The binder covers a surface of helices and loops on a rhodanese domain-containing protein from Pseudomonadota. Aromatic rings, prolines and threonines offer places to pack, and charged side chains lie among them. All structures here are generated by computer, and the effects on binding are predicted from them rather than measured.

Target sequence: MTFATNIARTGALLAGLAYAALGLAQQAAPERLRLVGQETEFVAETAQGKVVITRVLTPCAKVKGWLQPLVPVPGVVPITEVELLGFYKDPEAMLVDMREPEWFVKATIPGAVNIPYTEVASRLGELGCAKTGKGWDCAKARKVVAFCNGPMCPQSPTAITAMVREGFPAGRIYYYRGGMFDWEGLGLTTVEGDL

Starting minibinder: SSEFQEKLDEFLDKLYNRLKKYNVIKEDEFDVLRNPVPPIGEPDEEELEYIIDILYLFVKSRSGDKDLAEKEKKAMLKLMKEFFKEVQ

The two are predicted to dock like this:
Amino acid sequence: MTFATNIARTGALLAGLAYAALGLAQQAAPERLRLVGQETEFVAETAQGKVVITRVLTPCAKVKGWLQPLVPVPGVVPITEVELLGFYKDPEAMLVDMREPEWFVKATIPGAVNIPYTEVASRLGELGCAKTGKGWDCAKARKVVAFCNGPMCPQSPTAITAMVREGFPAGRIYYYRGGMFDWEGLGLTTVEGDL
Amino acid sequence: SSEFQEKLDEFLDKLYNRLKKYNVIKEDEFDVLRNPVPPIGEPDEEELEYIIDILYLFVKSRSGDKDLAEKEKKAMLKLMKEFFKEVQ
């Protein structure tokens, strides 16, 4: 039994290493995603030498798109999960999921309301603005935490751009660029959205 | 290439010009889609289809007309396929 036991343990270890080696060989050249624009890599010469940054699909990075700027419109406040959590204690804050309703219903950030990105600029009345003929008076604008699917999602940046054009104060917009991608990737609580 | 970029800009102009007549998207909103920071580069078919899907929702949501949105999505997809034939 001792010899058979040693062979079984040795065989399992070697098989494990072989699978790891074959797995690495099979994945030696994963498809490169667009990093920014069309570029599949970023190259810089630094004092320490050449730096090459690439982007690849991983189990945590399953979505396509292009990386969005941290500040979509001047004056907008970029935030992380830490700042977002602080807004739960602020009665003037609204968490706004700017995705399509089908995504919101499936999973969203607790306490979020759904205002799809194509509709936000026409629904500023729900965000503390007052309709004035064909425009808006946003003197009493609420603090809006704006998010969509993640750093590669242009939906909330598009909506933010339209909000500011229509007179919503940029300094009352808090852009959670991480979105559902970072929220779920960090294992934070989600709920099914209620329309 | 610069020729690819010129054809891409012409294609994107065609998309915007189709949709602006319905007043379903503003130029600054469209510019978020066509001018990521940095420039869009040479997108493939799936990447342009993603943009078209976003534009579909602008039509559907703002016109309130799902039939119009389906018609315009089909037209935009046809223009996209013509674009890729031109740049091959």
């Amino acid at each position: 039994m001792t010899f058979a036991t040693n062979i079984a343990r040795t065989g399992a270890l070697l098989a494990g290493l072989a699978y790891a080696a074959l797995g690495l060989a099979q994945q030696a050249a994963p498809e490169r995603l667009r990093l920014v624009g069309q570029e599949t890599e970023f190259v810089a010469e630094t004092a320490q030498g050449k730096v090459v940054i690439t982007r690849v699909l991983t189990p945590c990075a399953k979505v396509k798109g292009w990386l969005q700027p941290l500040v979509p419109v001047p004056g907008v406040v970029p935030i992380t999960e830490v700042e977002l959590l602080g807004f739960y204690k602020d009665p003037e804050a609204m968490l706004v999921d700017m995705r399509e309703p089908e995504w919101f219903v499936k999973a969203t950030i607790p306490g979020a309301v759904n205002i799809p990105y194509t509709e936000v600029a026409s629904r500023l009345g729900e965000l503390g603005c007052a309709k004035t003929g064909k425009g808006w008076d946003c003197a009493k604008a609420r603090k809006v935490v704006a998010f969509c699917n993640g750093p590669m999602c242009p939906q909330s940046p598009t909506a933010i751009t339209a909000m500011v054009r229509e007179g919503f104060p940029a300094g009352r917009i808090y852009y959670y660029r991480g979105g559902m991608f970072d929220w779920e990737g960090l294992g934070l609580t989600t709920v099914e959205g209620d329309l | 290439s610069s020729e690819f970029q010129e054809k891409l800009d012409e294609f994107l102009d065609k998309l915007y010009n189709r949709l602006k007549k319905y007043n379903v998207i503003k130029e600054d909103e469209f510019d978020v889609l066509r001018n990521p920071v940095p420039p869009i580069g040479e997108p493939d078919e799936e990447e342009l289809e993603y943009i078209i899907d976003i534009l579909y929702l602008f039509v559907k949501s703002r016109s309130g007309d799902k039939d119009l949105a389906e018609k315009e999505k089909k037209a935009m997809l046809k223009l996209m396929k013509e674009f890729f034939k031109e740049v091959q």

At the start, the binder's second helix lies against target P154, P157, T158, T161, A162 and R165. Its third helix reaches target Y117 and T118, and both helices touch target W66. Every edit changes a binder residue in the current lead, the best design so far.

## Trial 1: N35D and G41E

Would N35D with G41E leave binding unaffected? No, predicted binding drops, and the starting design stays. Binder N35, in the second helix, has no lasting contact, and loop residue G41 only grazes target Q38. The variant cannot be placed reliably on the target, so contacts cannot show whether either new negative charge is to blame.

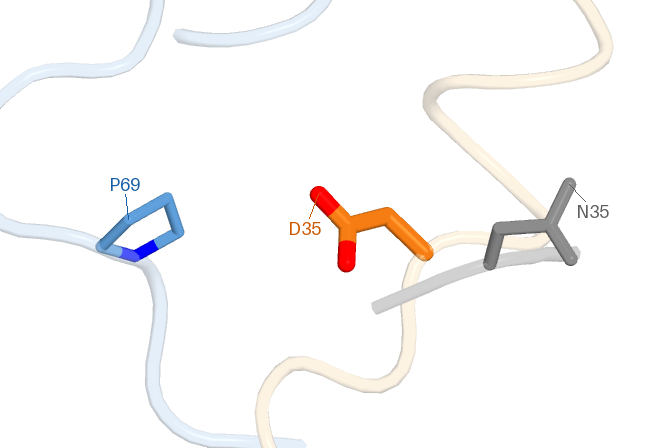
N35D near target P69, overlaid on the earlier pose, with the old side chain gray, the new one orange and the target blue. Here and below, any dashes link polar atoms that lie close in one sampled model; the description keeps to bonds found in a majority of the models.

## Trial 2: E47Q and I51L

Should you expect E47Q with I51L to leave binding intact or change it? The prediction changes greatly for the better, and this becomes the current lead. In the third helix, E47 packs against target R34 and W66 and forms a salt bridge with R34, whereas neutral Q47 just brushes target G65 and W66. Leucine at 51 rests on W66 as isoleucine does. The binder shifts, and its P38 leaves target V36. The new seating may suit it better, but neither edit can be credited alone.

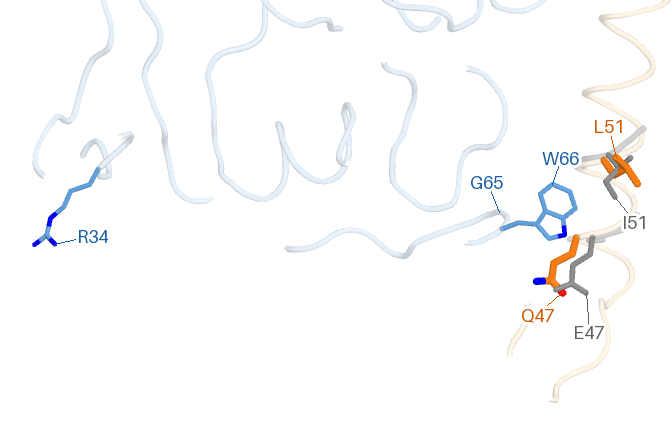
E47Q and I51L with target R34, G65 and W66.

## Trial 3: S61Q

Would S61Q be expected to raise or lower binding? Lower it sharply, so serine stays. In the third helix, S61 hydrogen-bonds to target T118, while glutamine merely packs there. Binder I40 gains target W66, but binder I54 and L57 lose target P154 and Y117, respectively. The longer side chain probably cannot form the same close bond and disturbs its neighbours.

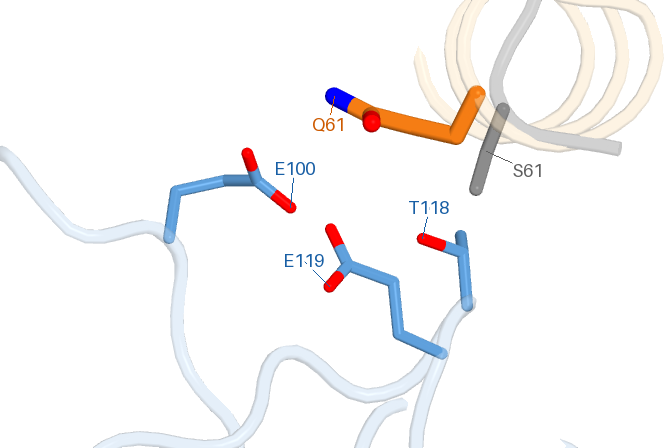
S61Q with target E100, T118 and E119.

## Trial 4: P36S and L57N

Would you expect P36S with L57N to destabilise the complex? No, it is predicted to be more stable, and both edits carry forward. Serine keeps proline's packing against target W66 and adds a hydrogen bond to target Q68. In the third helix, asparagine stays against target E100 and replaces leucine's packing on target Y117 with a hydrogen bond. Binder S61 also gains packing against target T118. Both new polar groups find partners, which may explain the shared gain.

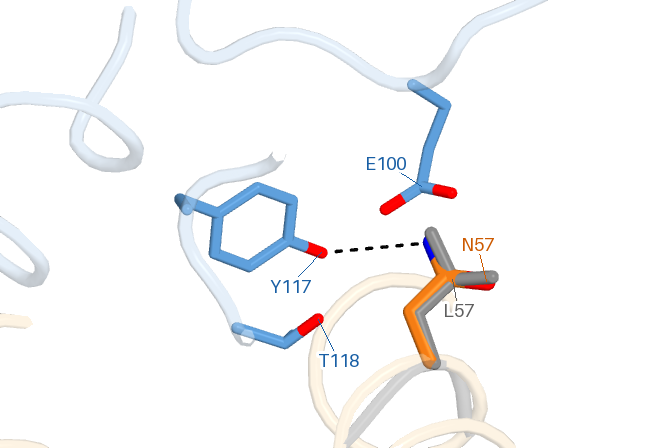
L57N with target E100, Y117 and T118, the old binder overlaid on the new pose.

## Trial 5: S36Q

In the model, does S36Q tighten or loosen the complex? It loosens it, so S36 remains. Glutamine preserves the packing on target W66 and the hydrogen bond to target Q68, and even adds a backbone hydrogen bond to W66. These contacts do not explain the loss, though a longer, more flexible side chain may cost more to hold still.

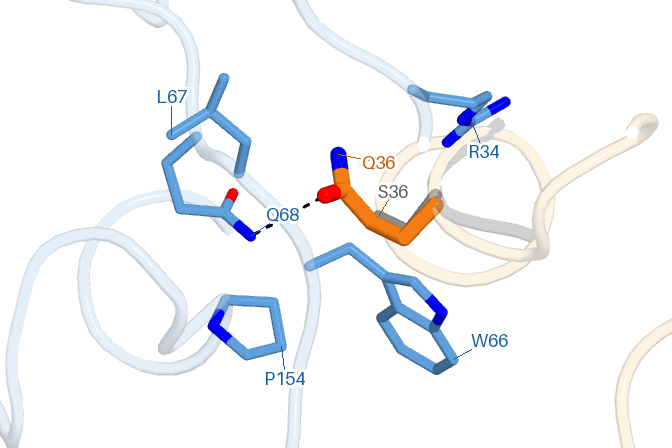
S36Q with target R34, W66 and Q68, the old binder overlaid on the new pose.

## Trial 6: I40M

What does I40M do to the interaction? Nothing notable is predicted, and isoleucine stays. At the end of the second helix, I40 skims target E31 and L57, while methionine skims only E31. Exchanging hydrophobic side chains probably matters little with so light a touch.

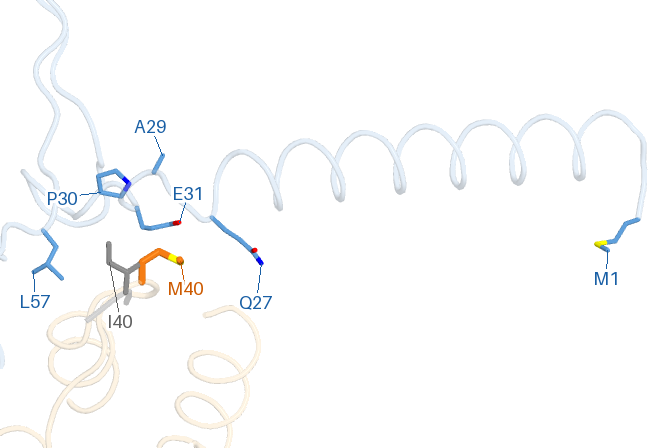
I40M with target P30, E31 and L57.

## Trial 7: S36A and G41I

Is it true that S36A with G41I would leave binding unaffected? No, computed binding falls, and neither is kept. Alanine packs against target P154, giving up serine's contact with target W66 and hydrogen bond to target Q68. Position 41 goes from grazing target L57 to packing against target K62. Losing the hydroxyl is a plausible cost, but so is losing a flexible loop glycine.

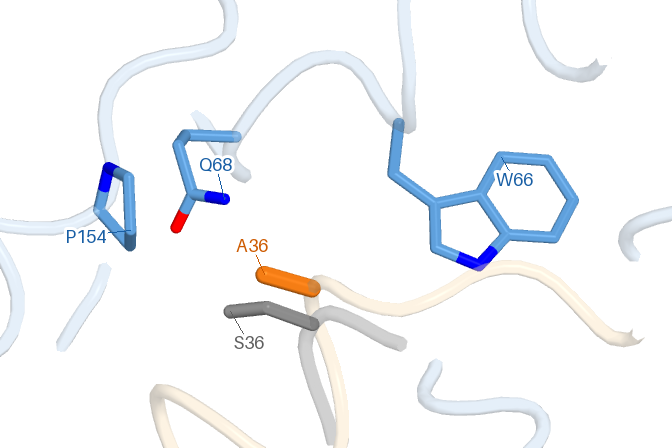
S36A with target W66, Q68 and P154.

## Trial 8: L33F

Should L33F leave binding intact or change it? Predicted binding changes for the worse, so leucine stays. Binder L33, in the second helix, rests on target P154. Phenylalanine also reaches target T158, and binder P38 picks up target L33. However, binder E29 and F58 lose T158, and binder V32 loses target T161. The ring seems to win its extra contact by crowding out its neighbours.

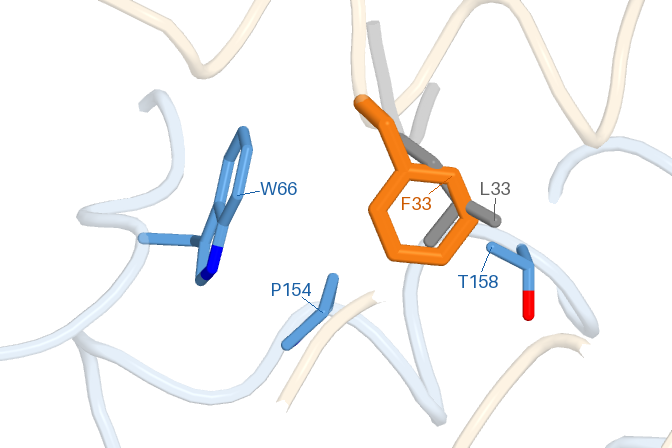
L33F with target W66, P154 and T158.

## Trial 9: I54K

Relative to the current lead, would I54K raise or lower binding? It is expected to lower it greatly and is set aside. In the third helix, I54 packs against target Y117 and P154 and makes a backbone hydrogen bond to Y117. With lysine, no dependable binding arrangement emerges. A charge is probably costly to bury against those rings.

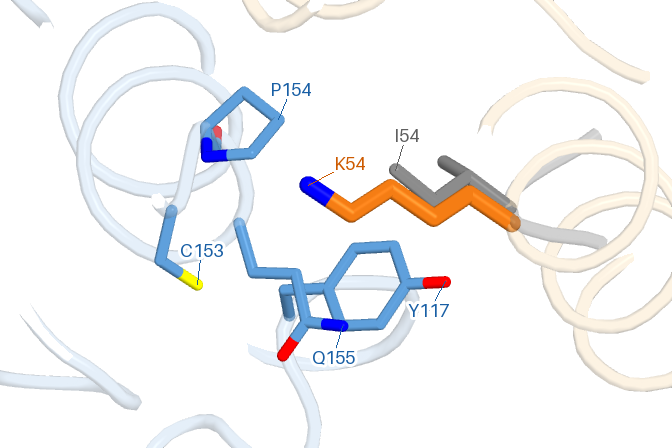
I54K overlaid on the earlier pose, with target Y117, C153, P154 and Q155.

## Trial 10: P39E

Would you expect P39E to destabilise the complex? No, the modelled complex is stabilised, and the edit joins the current lead. Near the end of the second helix, proline packs against target L33, whereas glutamate lies against target R32. A negative charge may suit that arginine's surroundings, although no salt bridge appears here. Removing proline may also free the backbone.

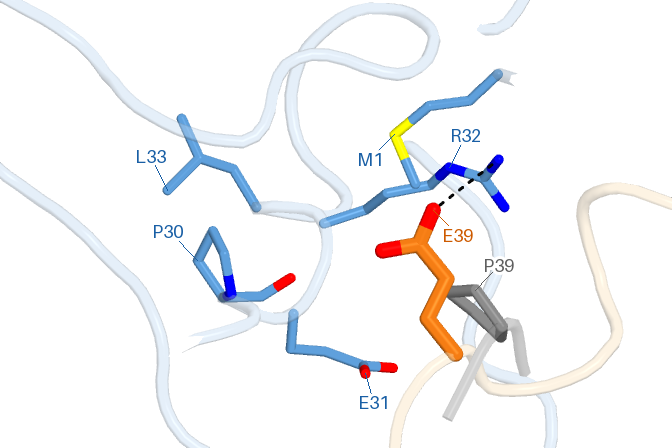
P39E with target E31, R32 and L33.

## Trial 11: I40L

Does I40L tighten or loosen the modelled complex? Neither appreciably, so I40 stays. Isoleucine now packs against target P30 and E31, while leucine lies against target G65 and W66. Binder N35 and S36 gain contacts with target R34, and binder I54 loses its backbone hydrogen bond to target Y117. The gains and losses may simply cancel.

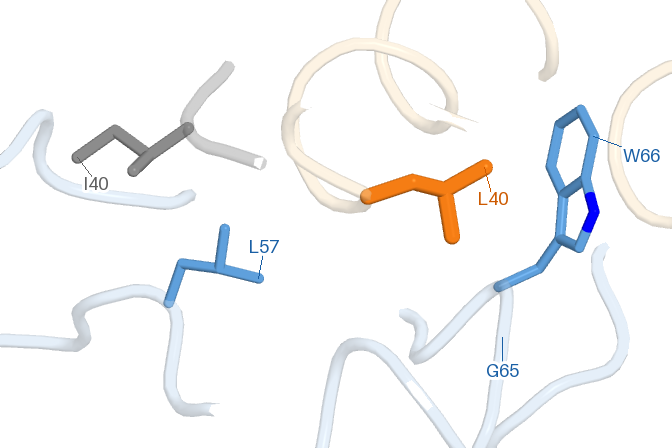
I40L with target L57, G65 and W66, the old binder overlaid on the new pose.

## Trial 12: E29D

What does E29D do to the interaction? It loosens it greatly in the prediction, and glutamate stays. Early in the second helix, E29 packs against target T158 and A162 and forms a salt bridge with target R165. Aspartate keeps the bridge and T158 but loses A162, while binder D28 loses both target T161 and its own bridge to R165. With the charge unchanged, glutamate's extra carbon of reach seems to matter.

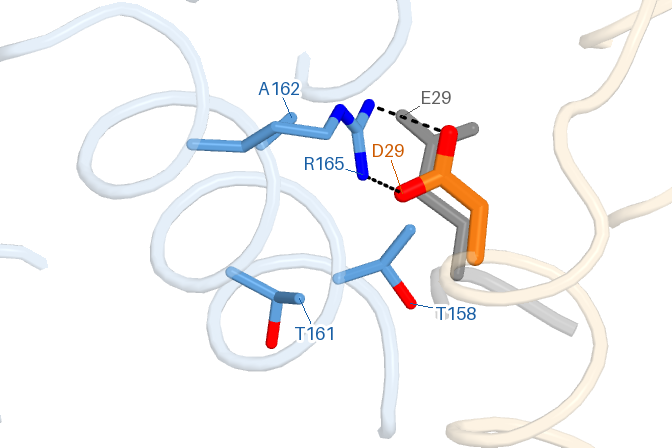
E29D with target T158, T161, A162 and R165.

## Trial 13: E29K

Is it true that E29K would leave binding unaffected? No, predicted binding drops steeply, and E29 again stays. The variant has no trustworthy placement on the target. Lysine has length, but it puts a positive charge where glutamate pairs with target R165, probably turning attraction into repulsion.

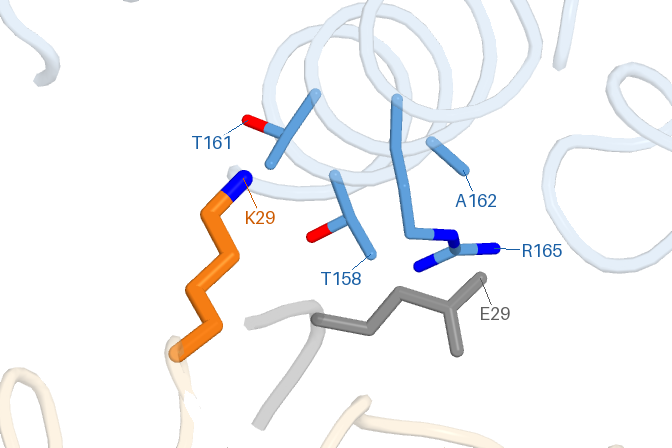
E29K overlaid on the earlier pose, with target T158, T161, A162 and R165.

## Trial 14: V32L

Should you expect V32L to preserve binding or change it? The computed change is for the worse, so valine remains. From the second helix, V32 nestles against target P157, T158 and T161. Leucine keeps the first two but loses T161. Both side chains are hydrophobic, which suggests that valine's compact shape is the better fit.

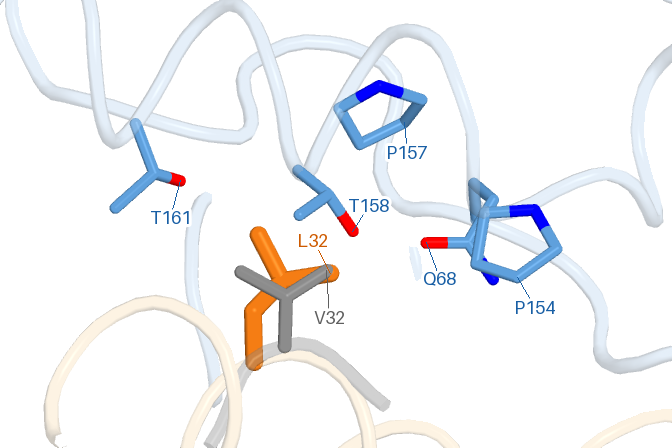
V32L with target P157, T158 and T161.

## Trial 15: I40K

Would I40K be expected to raise or lower binding? Neither, and the current lead stands. Lysine keeps isoleucine's packing against target P30 and E31, adds target A29 and makes a backbone hydrogen bond to E31. Binder P38 also meets target L57. The added contacts bring no clear benefit, perhaps because position 40 is exposed and adaptable.

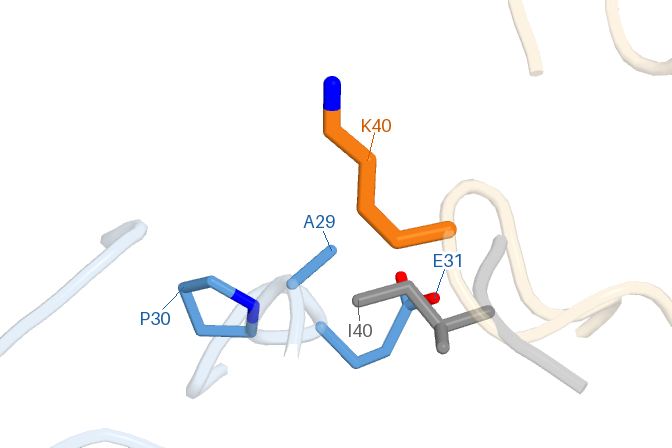
I40K with target A29, P30 and E31.

## Trial 16: P38K

Would you expect P38K to destabilise the complex? No, predicted stability improves, and the edit carries forward. Binder P38 has no persistent contact, and lysine only brushes target P30. Nearby, however, binder N35 packs against target R34, binder S36 hydrogen-bonds to it, and binder E39 bonds to its backbone. Binder I54 loses its backbone hydrogen bond to target Y117. The benefit looks indirect: replacing proline may let this end of the second helix settle against R34.

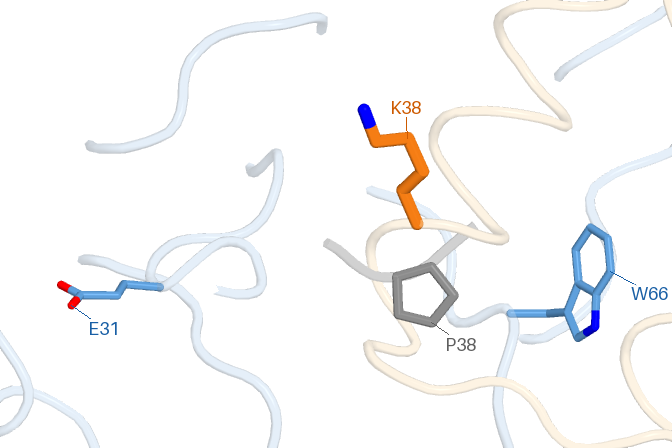
P38K with target E31 and W66.

## Trial 17: Q5H

In the model, does Q5H tighten or loosen the complex? Neither; it is essentially unchanged, and Q5 stays. Position 5 lies in the first helix, where neither side chain keeps contact with the target, so there is probably little to gain or lose.

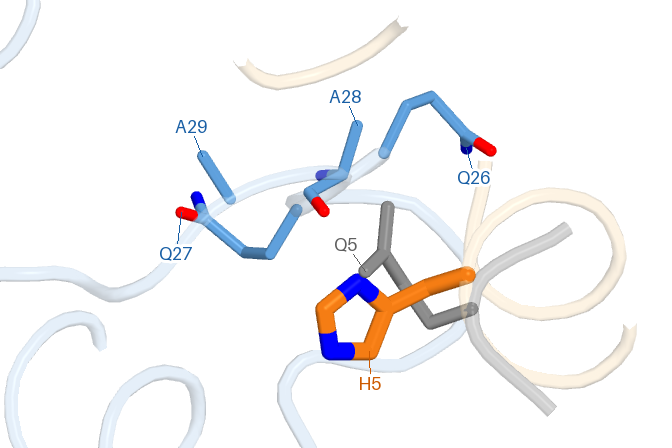
Q5H with target Q26, Q27, A28 and A29.

## Trial 18: V32Q and N35D

What do V32Q and N35D together do to the interaction? They loosen it greatly in the model, and neither is kept. Position 32 loses target P157, T158 and T161, and position 35 loses target R34. The binder shifts, and its D28, F58 and S61 lose packing against target T161, T158 and T118, respectively. A longer polar side chain probably fits valine's site poorly, but N35D may contribute, since it is never tried alone.

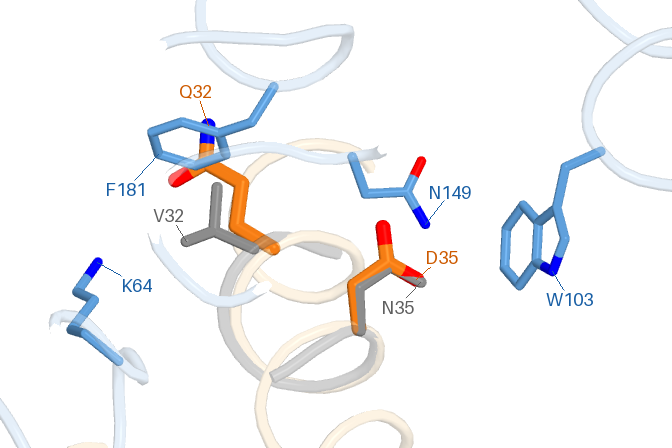
V32Q and N35D with target K64, W103, N149 and F181, the old binder overlaid on the new pose.

## What this target wants

The best design overall comes from trial 16 and carries P36S, P38K, P39E, E47Q, I51L and L57N. Its predicted binding is far better than that of the start, and its interface is modelled with confidence.

Final sequence: SSEFQEKLDEFLDKLYNRLKKYNVIKEDEFDVLRNSVKEIGEPDEEQLEYLIDILYNFVKSRSGDKDLAEKEKKAMLKLMKEFFKEVQ

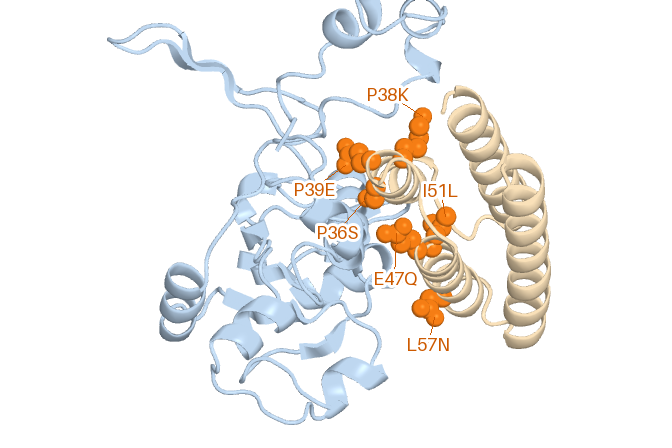
The final complex, with the target pale blue, the binder pale orange and side chains that differ from the start as orange spheres.

Along the binder's second helix, the predictions favor acidic D28 and E29 facing target R165, with glutamate's full length at 29. They favor modest hydrophobic side chains next: valine at 32 against target P157, T158 and T161, and leucine at 33 against target P154. Small, polar serine at 36 suits target Q68, R34 and W66. Lysine at 38 and glutamate at 39 are preferred to prolines, with E39 forming salt bridges to target R34 and R55 in the final model.

Along the third helix, the favored design covers target W66, Y117, P154 and T158 with hydrophobic and aromatic Y50, L51, I54 and F58, though 50 and 58 are never varied. Short polar N57 and S61 hydrogen-bond to target Y117 and T118. Support for Q47, L51 and N57 comes only from paired edits. Binder positions 5 and 40 tolerate the replacements tried.

The predictions argue against shortening or reversing the charge of binder E29, putting lysine at 54, or enlarging the side chains at 32, 33, 36 and 61. On this surface, they favor a side chain that fits and preserves its neighbours' contacts over one that merely touches more of the target.